# A nanobody against a Rhodobacterales NADH dehydrogenase, edit by edit

Our starting design was a 123-residue nanobody, modelled with all three CDR loops against an acidic face of an NADH dehydrogenase from Rhodobacterales. The target sequence may represent just one domain.

The target: MKTFVKTTTLCLALSPLAAFAQDVEVTDDQLDSLRAAMVTAGCTIADEASATLVETTTGFNEETLSSIVAQLRVLNEIVDASDEGGITLISGACAS

The starting nanobody: QVQLVESGGGLAKPGGSLRLSCVATGTPLIILTMGWYRQAPGKDRELVAEINIFALRKYADSVKGRFTISRDDAKNAVYLQMSDLKSEDTAVYYCNILARDLSDDSGDDYNYWGQGTRVTVSS

Co-folded model of the target and the binder:
Amino acid sequence: MKTFVKTTTLCLALSPLAAFAQDVEVTDDQLDSLRAAMVTAGCTIADEASATLVETTTGFNEETLSSIVAQLRVLNEIVDASDEGGITLISGACAS
Amino acid sequence: QVQLVESGGGLAKPGGSLRLSCVATGTPLIILTMGWYRQAPGKDRELVAEINIFALRKYADSVKGRFTISRDDAKNAVYLQMSDLKSEDTAVYYCNILARDLSDDSGDDYNYWGQGTRVTVSS
């Protein structure tokens, strides 16, 4: 009957669950969708036209896009495009 | 409930600098647009600067080249670096954040306002 005891004790591995509470959870599919849309837009969002292109390409609303952009900054994949604003993707296809 | 904490106002001389800060706390937020407005005595509140989710910035013509808005989404914060201050910059400055409160679950976005921080520019 040792099998159940170890499984029960190991459920503590479960500690990772305590760290789930972020403001918004962003999925890998959402990250990939924005990365791809930014590549299509030329790796940079620097004006309203490129912002609209990315919104249209992904189909995400502003709330979802806000969360994904914040996560890409945490991952160090986005930098400011210029002193006047905008963002540039610097990972993947946009790295070269 | 959402609380906006503004700081950085005060007295400055013409040509001087101040840095305003605004931090949103209290609940988890998805922040969209963040900005600064100001209201001088006897005048309507007016936009000074705003910054959207892509860090695209807009400025009132009267502050362009002198003020810089920035945001830090990890801190839910927006900043206004004010340089080359002039007496006409004297006003109460208000932080504004367009956001969705995740604890509300209503699906609505709301504009949240700070209480205001006074900036006085005088010799």

Every structure here was computed, and every binding outcome was inferred from those structures without any measurement. Numbering runs sequentially along each chain and follows no antibody scheme.

The nanobody's CDR1 lay along the target helix bearing Glu62, Glu63 and Ser66. CDR2 set Phe54 among hydrophobic target side chains and hydrogen-bonded to the backbone of the target's Gly86. CDR3 reached the target's Glu63 and Asp23.

Each variant was made from the best design so far, the incumbent, and compared with it. Edited positions always belong to the nanobody.

## 1. D108E

We begin in CDR3, where Asp108 had no lasting contact with the target. Changing it to glutamate left predicted binding about the same, and the starting design remained the incumbent. The nanobody moved on the target, but Glu108 found no partner either. Keeping the same charge outside the interface probably changed little.

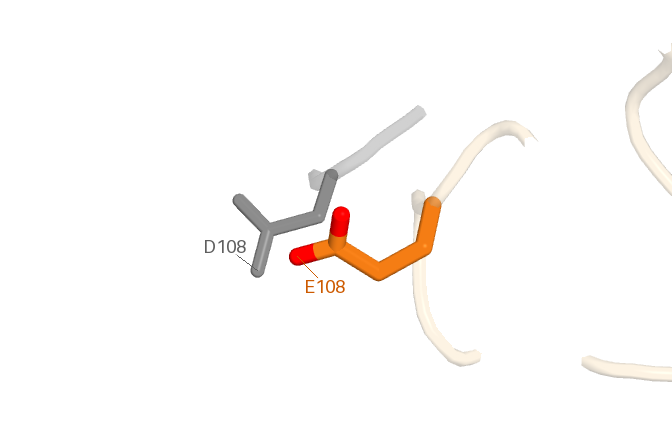
D108E, with the old side chain gray and the new one orange; target residues are blue in the close-ups, though none is near enough to appear here. The close-ups each come from a single predicted structure, whose polar contacts are dashed; only those that persist from model to model count as bonds in the text.

## 2. I30K

Ile30, in CDR1, rested against the target's Val24 and Glu63. Lysine in its place was predicted to diminish binding sharply, and the complex could no longer be modelled reliably. A positive charge looks attractive beside a glutamate, but isoleucine's compact, nonpolar fit may have mattered more.

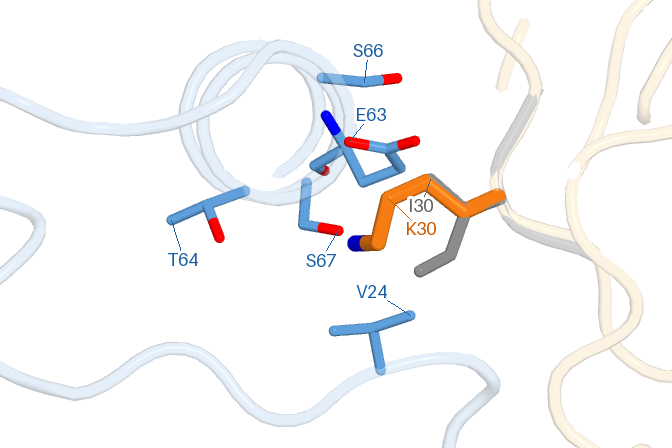
I30K laid onto the incumbent's pose, near the target's Val24, Glu63 and Ser66.

## 3. I30M + L56Y

This variant put methionine at Ile30, beside the target's Val24 and Glu63, and tyrosine at CDR2's Leu56, which touched the target's Ala46, Asp47 and Gly86. Together they were predicted to diminish binding greatly, with no trustworthy arrangement to inspect. Methionine is more flexible than isoleucine and tyrosine bulkier than leucine, so either could have spoiled a fit.

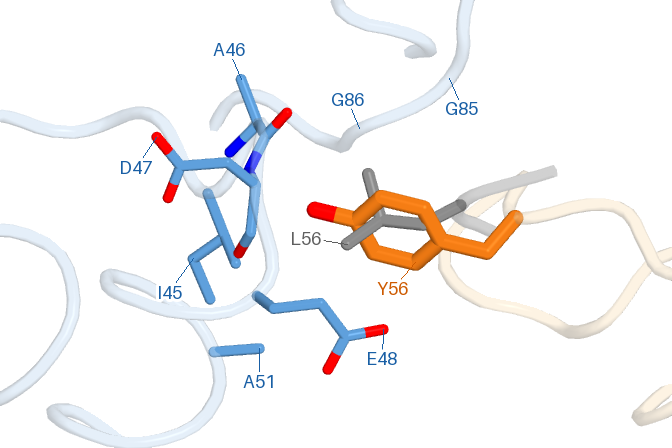
L56Y beside the target's Ala46, Asp47 and Gly86.

## 4. L29F + I30T

CDR1's Leu29, which had no regular target partner, became phenylalanine, while Ile30, against the target's Val24 and Glu63, became threonine. Predicted binding fell steeply, and the nanobody's placement became uncertain. Threonine keeps isoleucine's branch point but offers less nonpolar surface. That may have mattered, though the new ring could also have disturbed the loop.

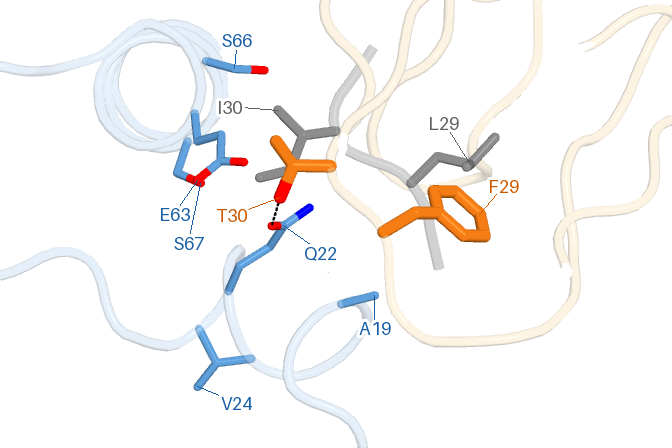
L29F + I30T near the target's Gln22, Val24 and Glu63.

## 5. L29P + L102F

Here proline replaced the noncontacting Leu29, and phenylalanine replaced CDR3's Leu102, which leaned on the target's Asp23. The pair was predicted to diminish binding severely. No dependable complex emerged, so we cannot tell whether the cause was a constrained CDR1 backbone, a bulkier CDR3 side chain or both.

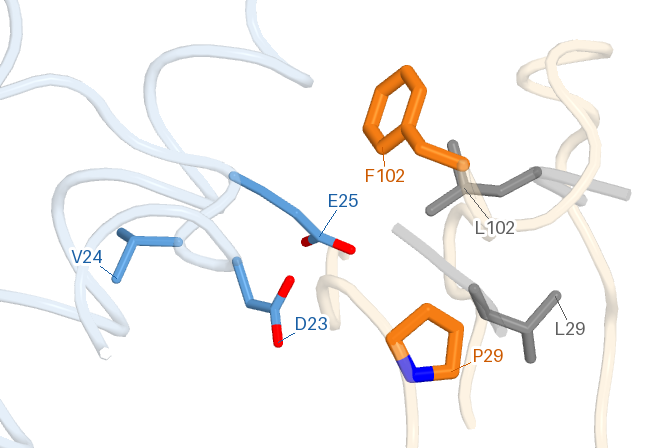
L29P + L102F with the target's Asp23, Val24 and Glu25.

## 6. I30R

Arginine was next to replace Ile30 against the target's Val24 and Glu63. It too was predicted to diminish binding heavily, leaving no convincing binding mode. Alongside lysine, this suggests that a long, charged side chain suits the spot poorly, despite the nearby acid.

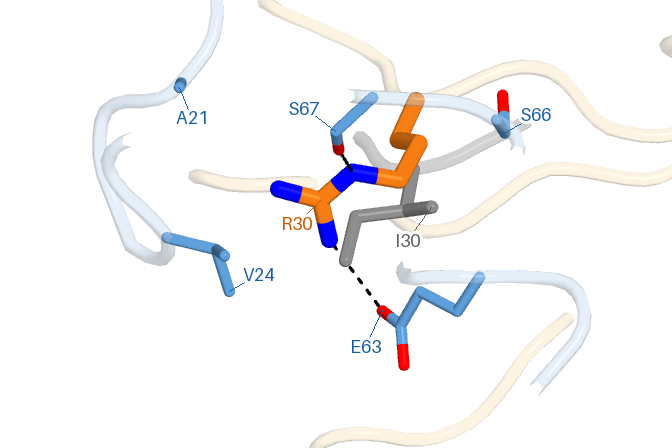
I30R near the target's Val24, Glu63 and Ser67.

## 7. F54L + L102M

The ring of CDR2's Phe54 nestled among the target's Ile45, Ala51, Val69 and Ile87. It became leucine, while Leu102, beside the target's Asp23, became methionine. A large loss of binding was predicted, and the interface could not be placed with confidence. Leucine may have underfilled the hydrophobic pocket, but the methionine's share is unknown.

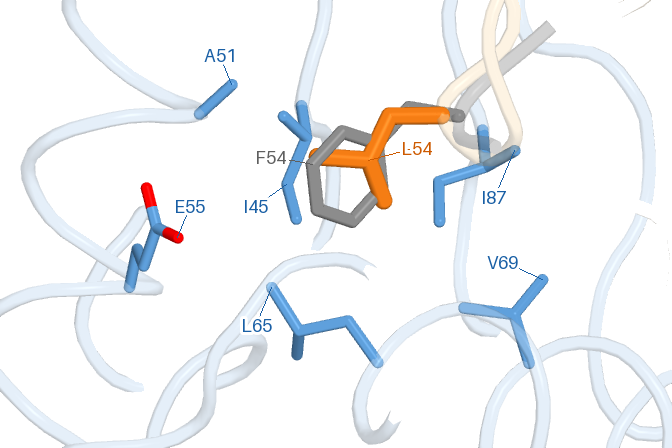
F54L among the target's Ile45, Ala51, Val69 and Ile87.

## 8. L29N + I30Q

Two polar amides entered CDR1, at the noncontacting Leu29 and at Ile30, the neighbor of the target's Val24 and Glu63. They were predicted to diminish binding drastically, and the docking was unreliable. Losing nonpolar contact at position 30 would fit the earlier variants, although position 29 might also support the loop.

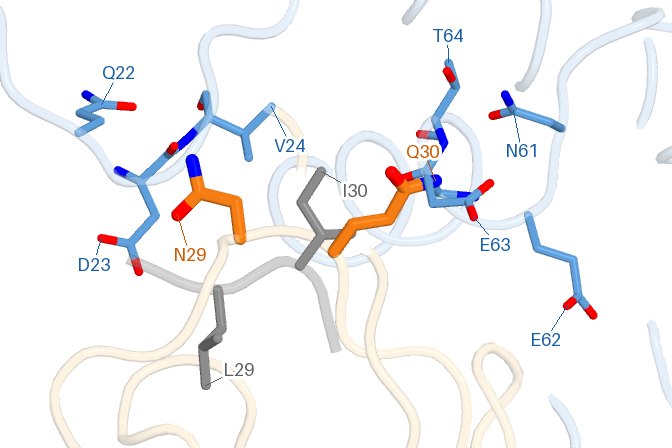
L29N + I30Q laid onto the incumbent's pose, near the target's Asp23, Val24 and Glu63.

## 9. F54L + R100Y

Leucine again replaced the pocket-filling Phe54, now with tyrosine at CDR3's Arg100, which had formed a salt bridge with the target's Glu63. Predicted binding dropped far below the incumbent's, again without a credible complex. Two heavy losses now shared F54L, casting suspicion on the missing ring, though that edit was never tested alone.

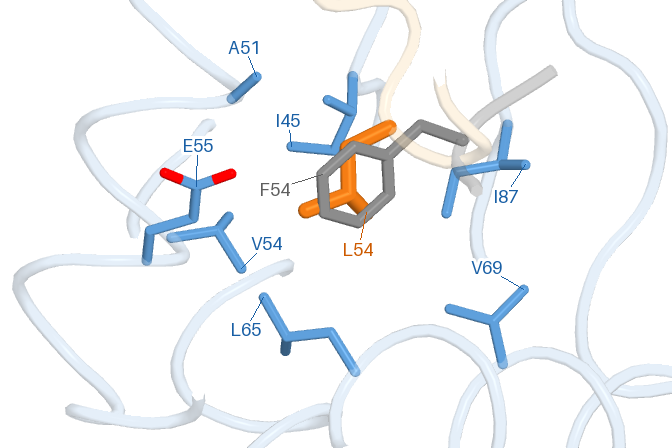
F54L with the target's Ile45, Glu55, Leu65 and Val69.

## 10. I53Y + L56A

In CDR2, Ile53 lay against the target's Glu62, Leu65 and Ser66, and Leu56 against its Ala46, Asp47 and Gly86. Enlarging the first and trimming the second was predicted to diminish binding substantially. With no reliable geometry, crowding at the helix and lost contact with the loops both remain possible explanations.

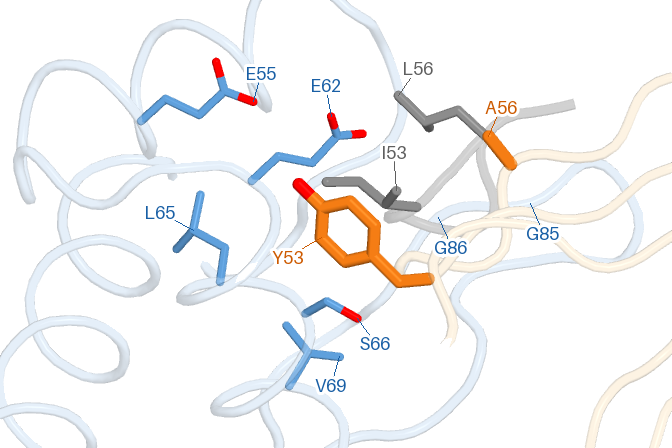
I53Y + L56A with the target's Glu62, Leu65, Ser66 and Gly86.

## 11. I30L

Leucine has the same atoms as Ile30, the partner of the target's Val24 and Glu63, but branches one carbon farther out. The swap was predicted to diminish binding, though less than the other variants at this position. Leu30 touched the target's Ser66 instead of its former partners. Shape, as well as hydrophobicity, apparently counted here.

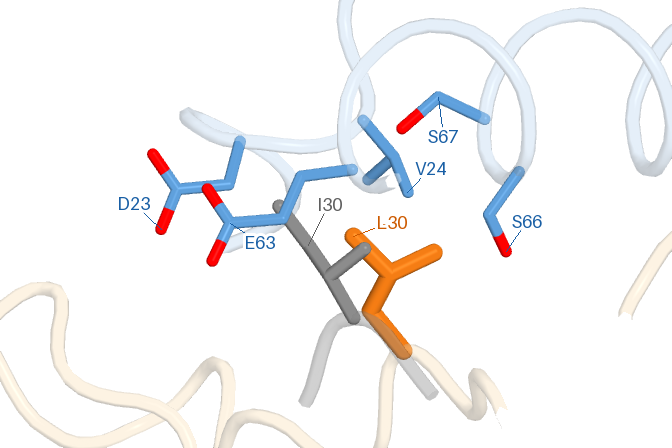
I30L near the target's Val24, Glu63 and Ser66.

## 12. L32R

CDR1's Leu32 sat against the target's Glu62 and Glu63, and this edit put arginine beside those acids. Predicted binding diminished. Arg32 held no lasting contact, the nanobody shifted, and its Ala55 lost the backbone hydrogen bond to the target's Gly86. Leucine had probably been covering the glutamates' nonpolar stems, a role the arginine did not take up.

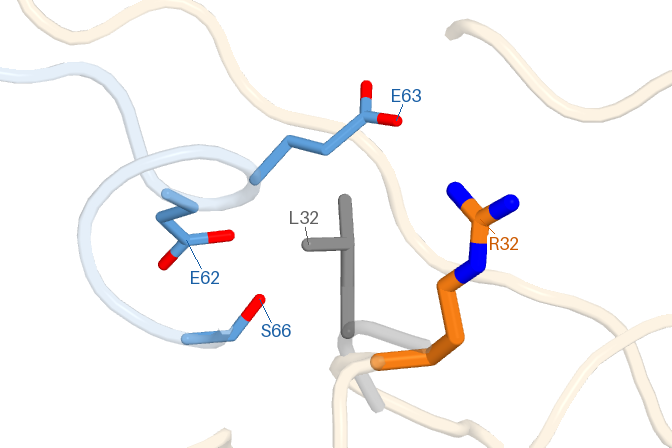
L32R beside the target's Glu62, Glu63 and Ser66.

## 13. A55Q

CDR2's Ala55 made a backbone-to-backbone hydrogen bond with the target's Gly86. Glutamine here was predicted to diminish binding. Gln55 touched the target's Gly85, Gly86 and Ile87, but the hydrogen bond was gone. A small side chain may be what lets the two backbones meet.

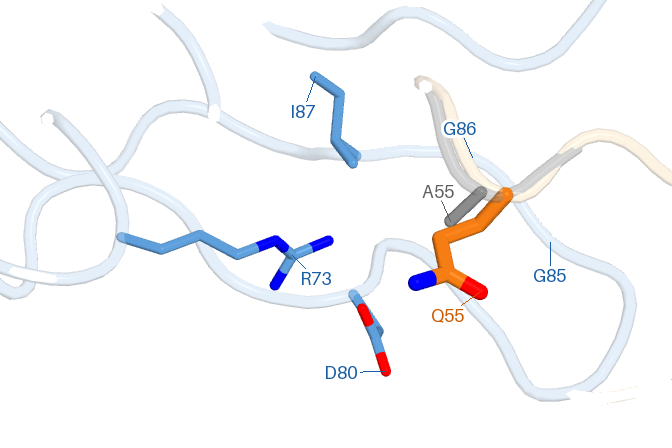
A55Q near the target's Gly85, Gly86 and Ile87.

## 14. L56F

Leu56, against the target's Ala46, Asp47 and Gly86, became phenylalanine. The prediction was for diminished binding. The ring additionally reached the target's Ile45, Glu48 and Gly85, but the nanobody moved and Ala55 lost its bond to the target's Gly86. The wider contact seems to have cost CDR2 its alignment.

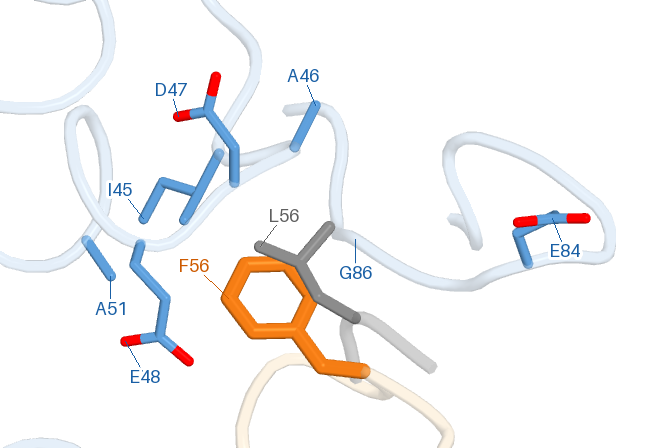
L56F among the target's Ile45, Ala46, Asp47, Glu48 and Gly86.

## 15. R100L + D109N

Two CDR3 residues met the target's Glu63: Arg100 through a salt bridge, and Asp109 with like charge facing like charge. Making both neutral was predicted to boost binding, and this variant became the incumbent. Leu100 still rested against the glutamate, while Asn109 hydrogen-bonded to it. Trading repulsion for a hydrogen bond plausibly outweighed the lost salt bridge, but neither edit can be credited separately.

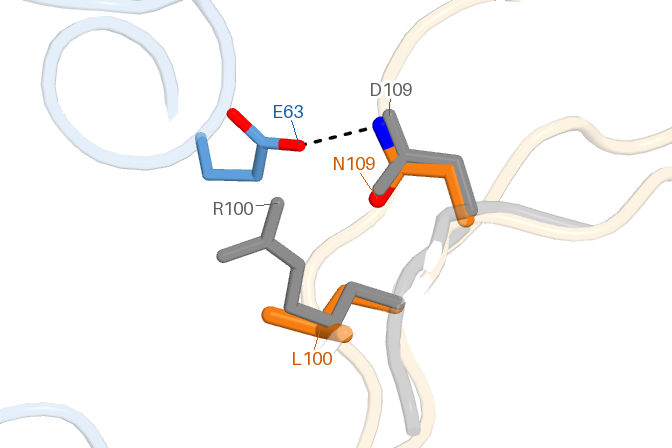
R100L + D109N around the target's Glu63.

## 16. R57K

CDR2's Arg57 only grazed the target's Asp83, Glu84 and Gly85. Lysine was predicted to boost binding, so R57K joined R100L + D109N in the incumbent.

Lys57 hydrogen-bonded to the backbone of the target's Asp83 and settled against its Glu84 and Gly85. Nearby, Phe54 gained contact with the target's Leu65 but lost a backbone bond to its Gly86, against which Ala55 now nestled. With the charge unchanged, the likely advantage was a smaller tip that fitted this loop better.

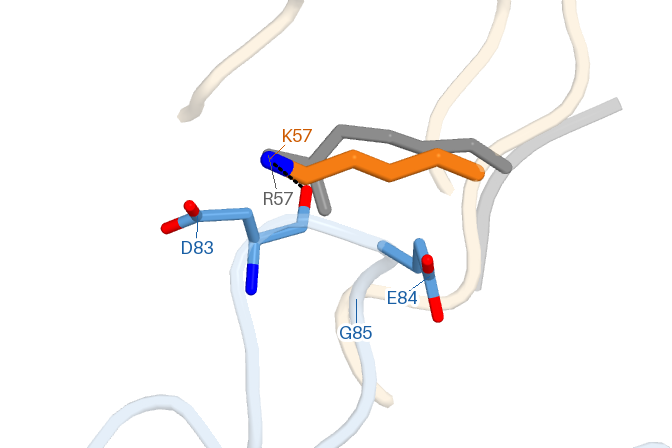
R57K beside the target's Asp83, Glu84 and Gly85.

## 17. L32N

Asparagine replaced Leu32 against the target's Glu62 and Glu63. This was predicted to diminish binding sharply, and the incumbent stayed. Asn32 touched the target's Ser66 instead, and Ile31 lost its backbone hydrogen bond to that serine. Ile53 and Phe54 parted from the target's Glu62 and Glu55, respectively, and new contacts elsewhere did not compensate. As with arginine, removing leucine's nonpolar surface appears to have unsettled the wider interface.

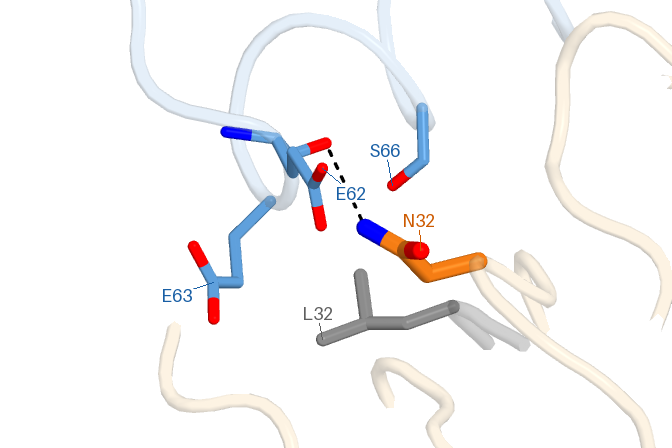
L32N with the target's Glu62, Glu63 and Ser66.

## 18. P28G

In the incumbent, CDR1's Pro28 touched the target's Asp23. Glycine was predicted to leave binding essentially unchanged, and the edit was not carried forward. The contact disappeared, suggesting that it had contributed little.

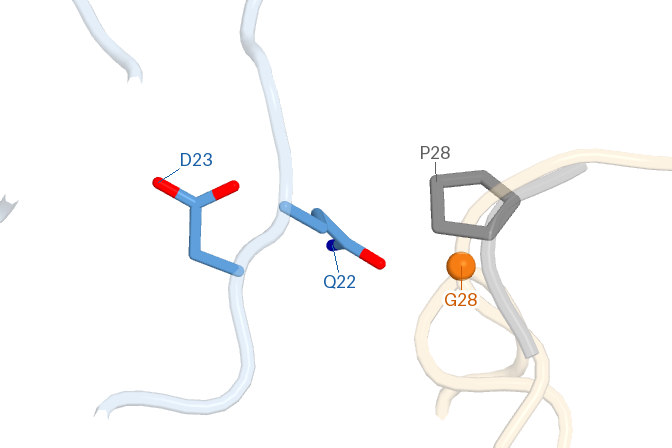
P28G near the target's Gln22 and Asp23.

## What this target wants

The best design was variant 16, carrying R57K + R100L + D109N. Its interface was modelled confidently, and it was predicted to bind far better than the starting design.

Its sequence: QVQLVESGGGLAKPGGSLRLSCVATGTPLIILTMGWYRQAPGKDRELVAEINIFALKKYADSVKGRFTISRDDAKNAVYLQMSDLKSEDTAVYYCNILALDLSDDSGDNYNYWGQGTRVTVSS

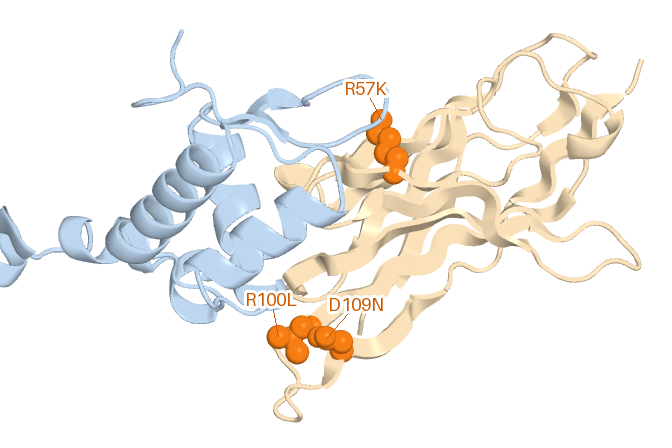
The final complex, with the target pale blue, the nanobody pale orange and the side chains that differ from the start as orange spheres.

In CDR1, the predictions favored precisely shaped hydrophobic residues: Ile30 against the target's Val24 and Glu63, and Leu32 against its Glu62 and Glu63. Between them, Ile31's backbone bonded to the target's Ser66.

In CDR2, they favored a small Ala55 that preserved the backbone bond to the target's Gly86, a medium-sized Leu56 beside its Ala46 and Asp47, and Lys57 reaching the backbone of its Asp83. Ile53 on the target helix and aromatic Phe54 in the hydrophobic pocket also looked worth keeping, though both were changed only in paired edits.

In CDR3, they favored neutral partners for the target's Glu63, with nonpolar Leu100 and hydrogen-bonding Asn109 taken together. The edits at positions 28 and 108 made little difference.

The predictions argued against charged or polar replacements at positions 30 and 32, against added bulk at 55 and 56, and probably against an acid facing the target's Glu63. Acidic as this surface is, neither a new positive charge nor a broader contact was enough to improve predicted binding when it disturbed the existing fit.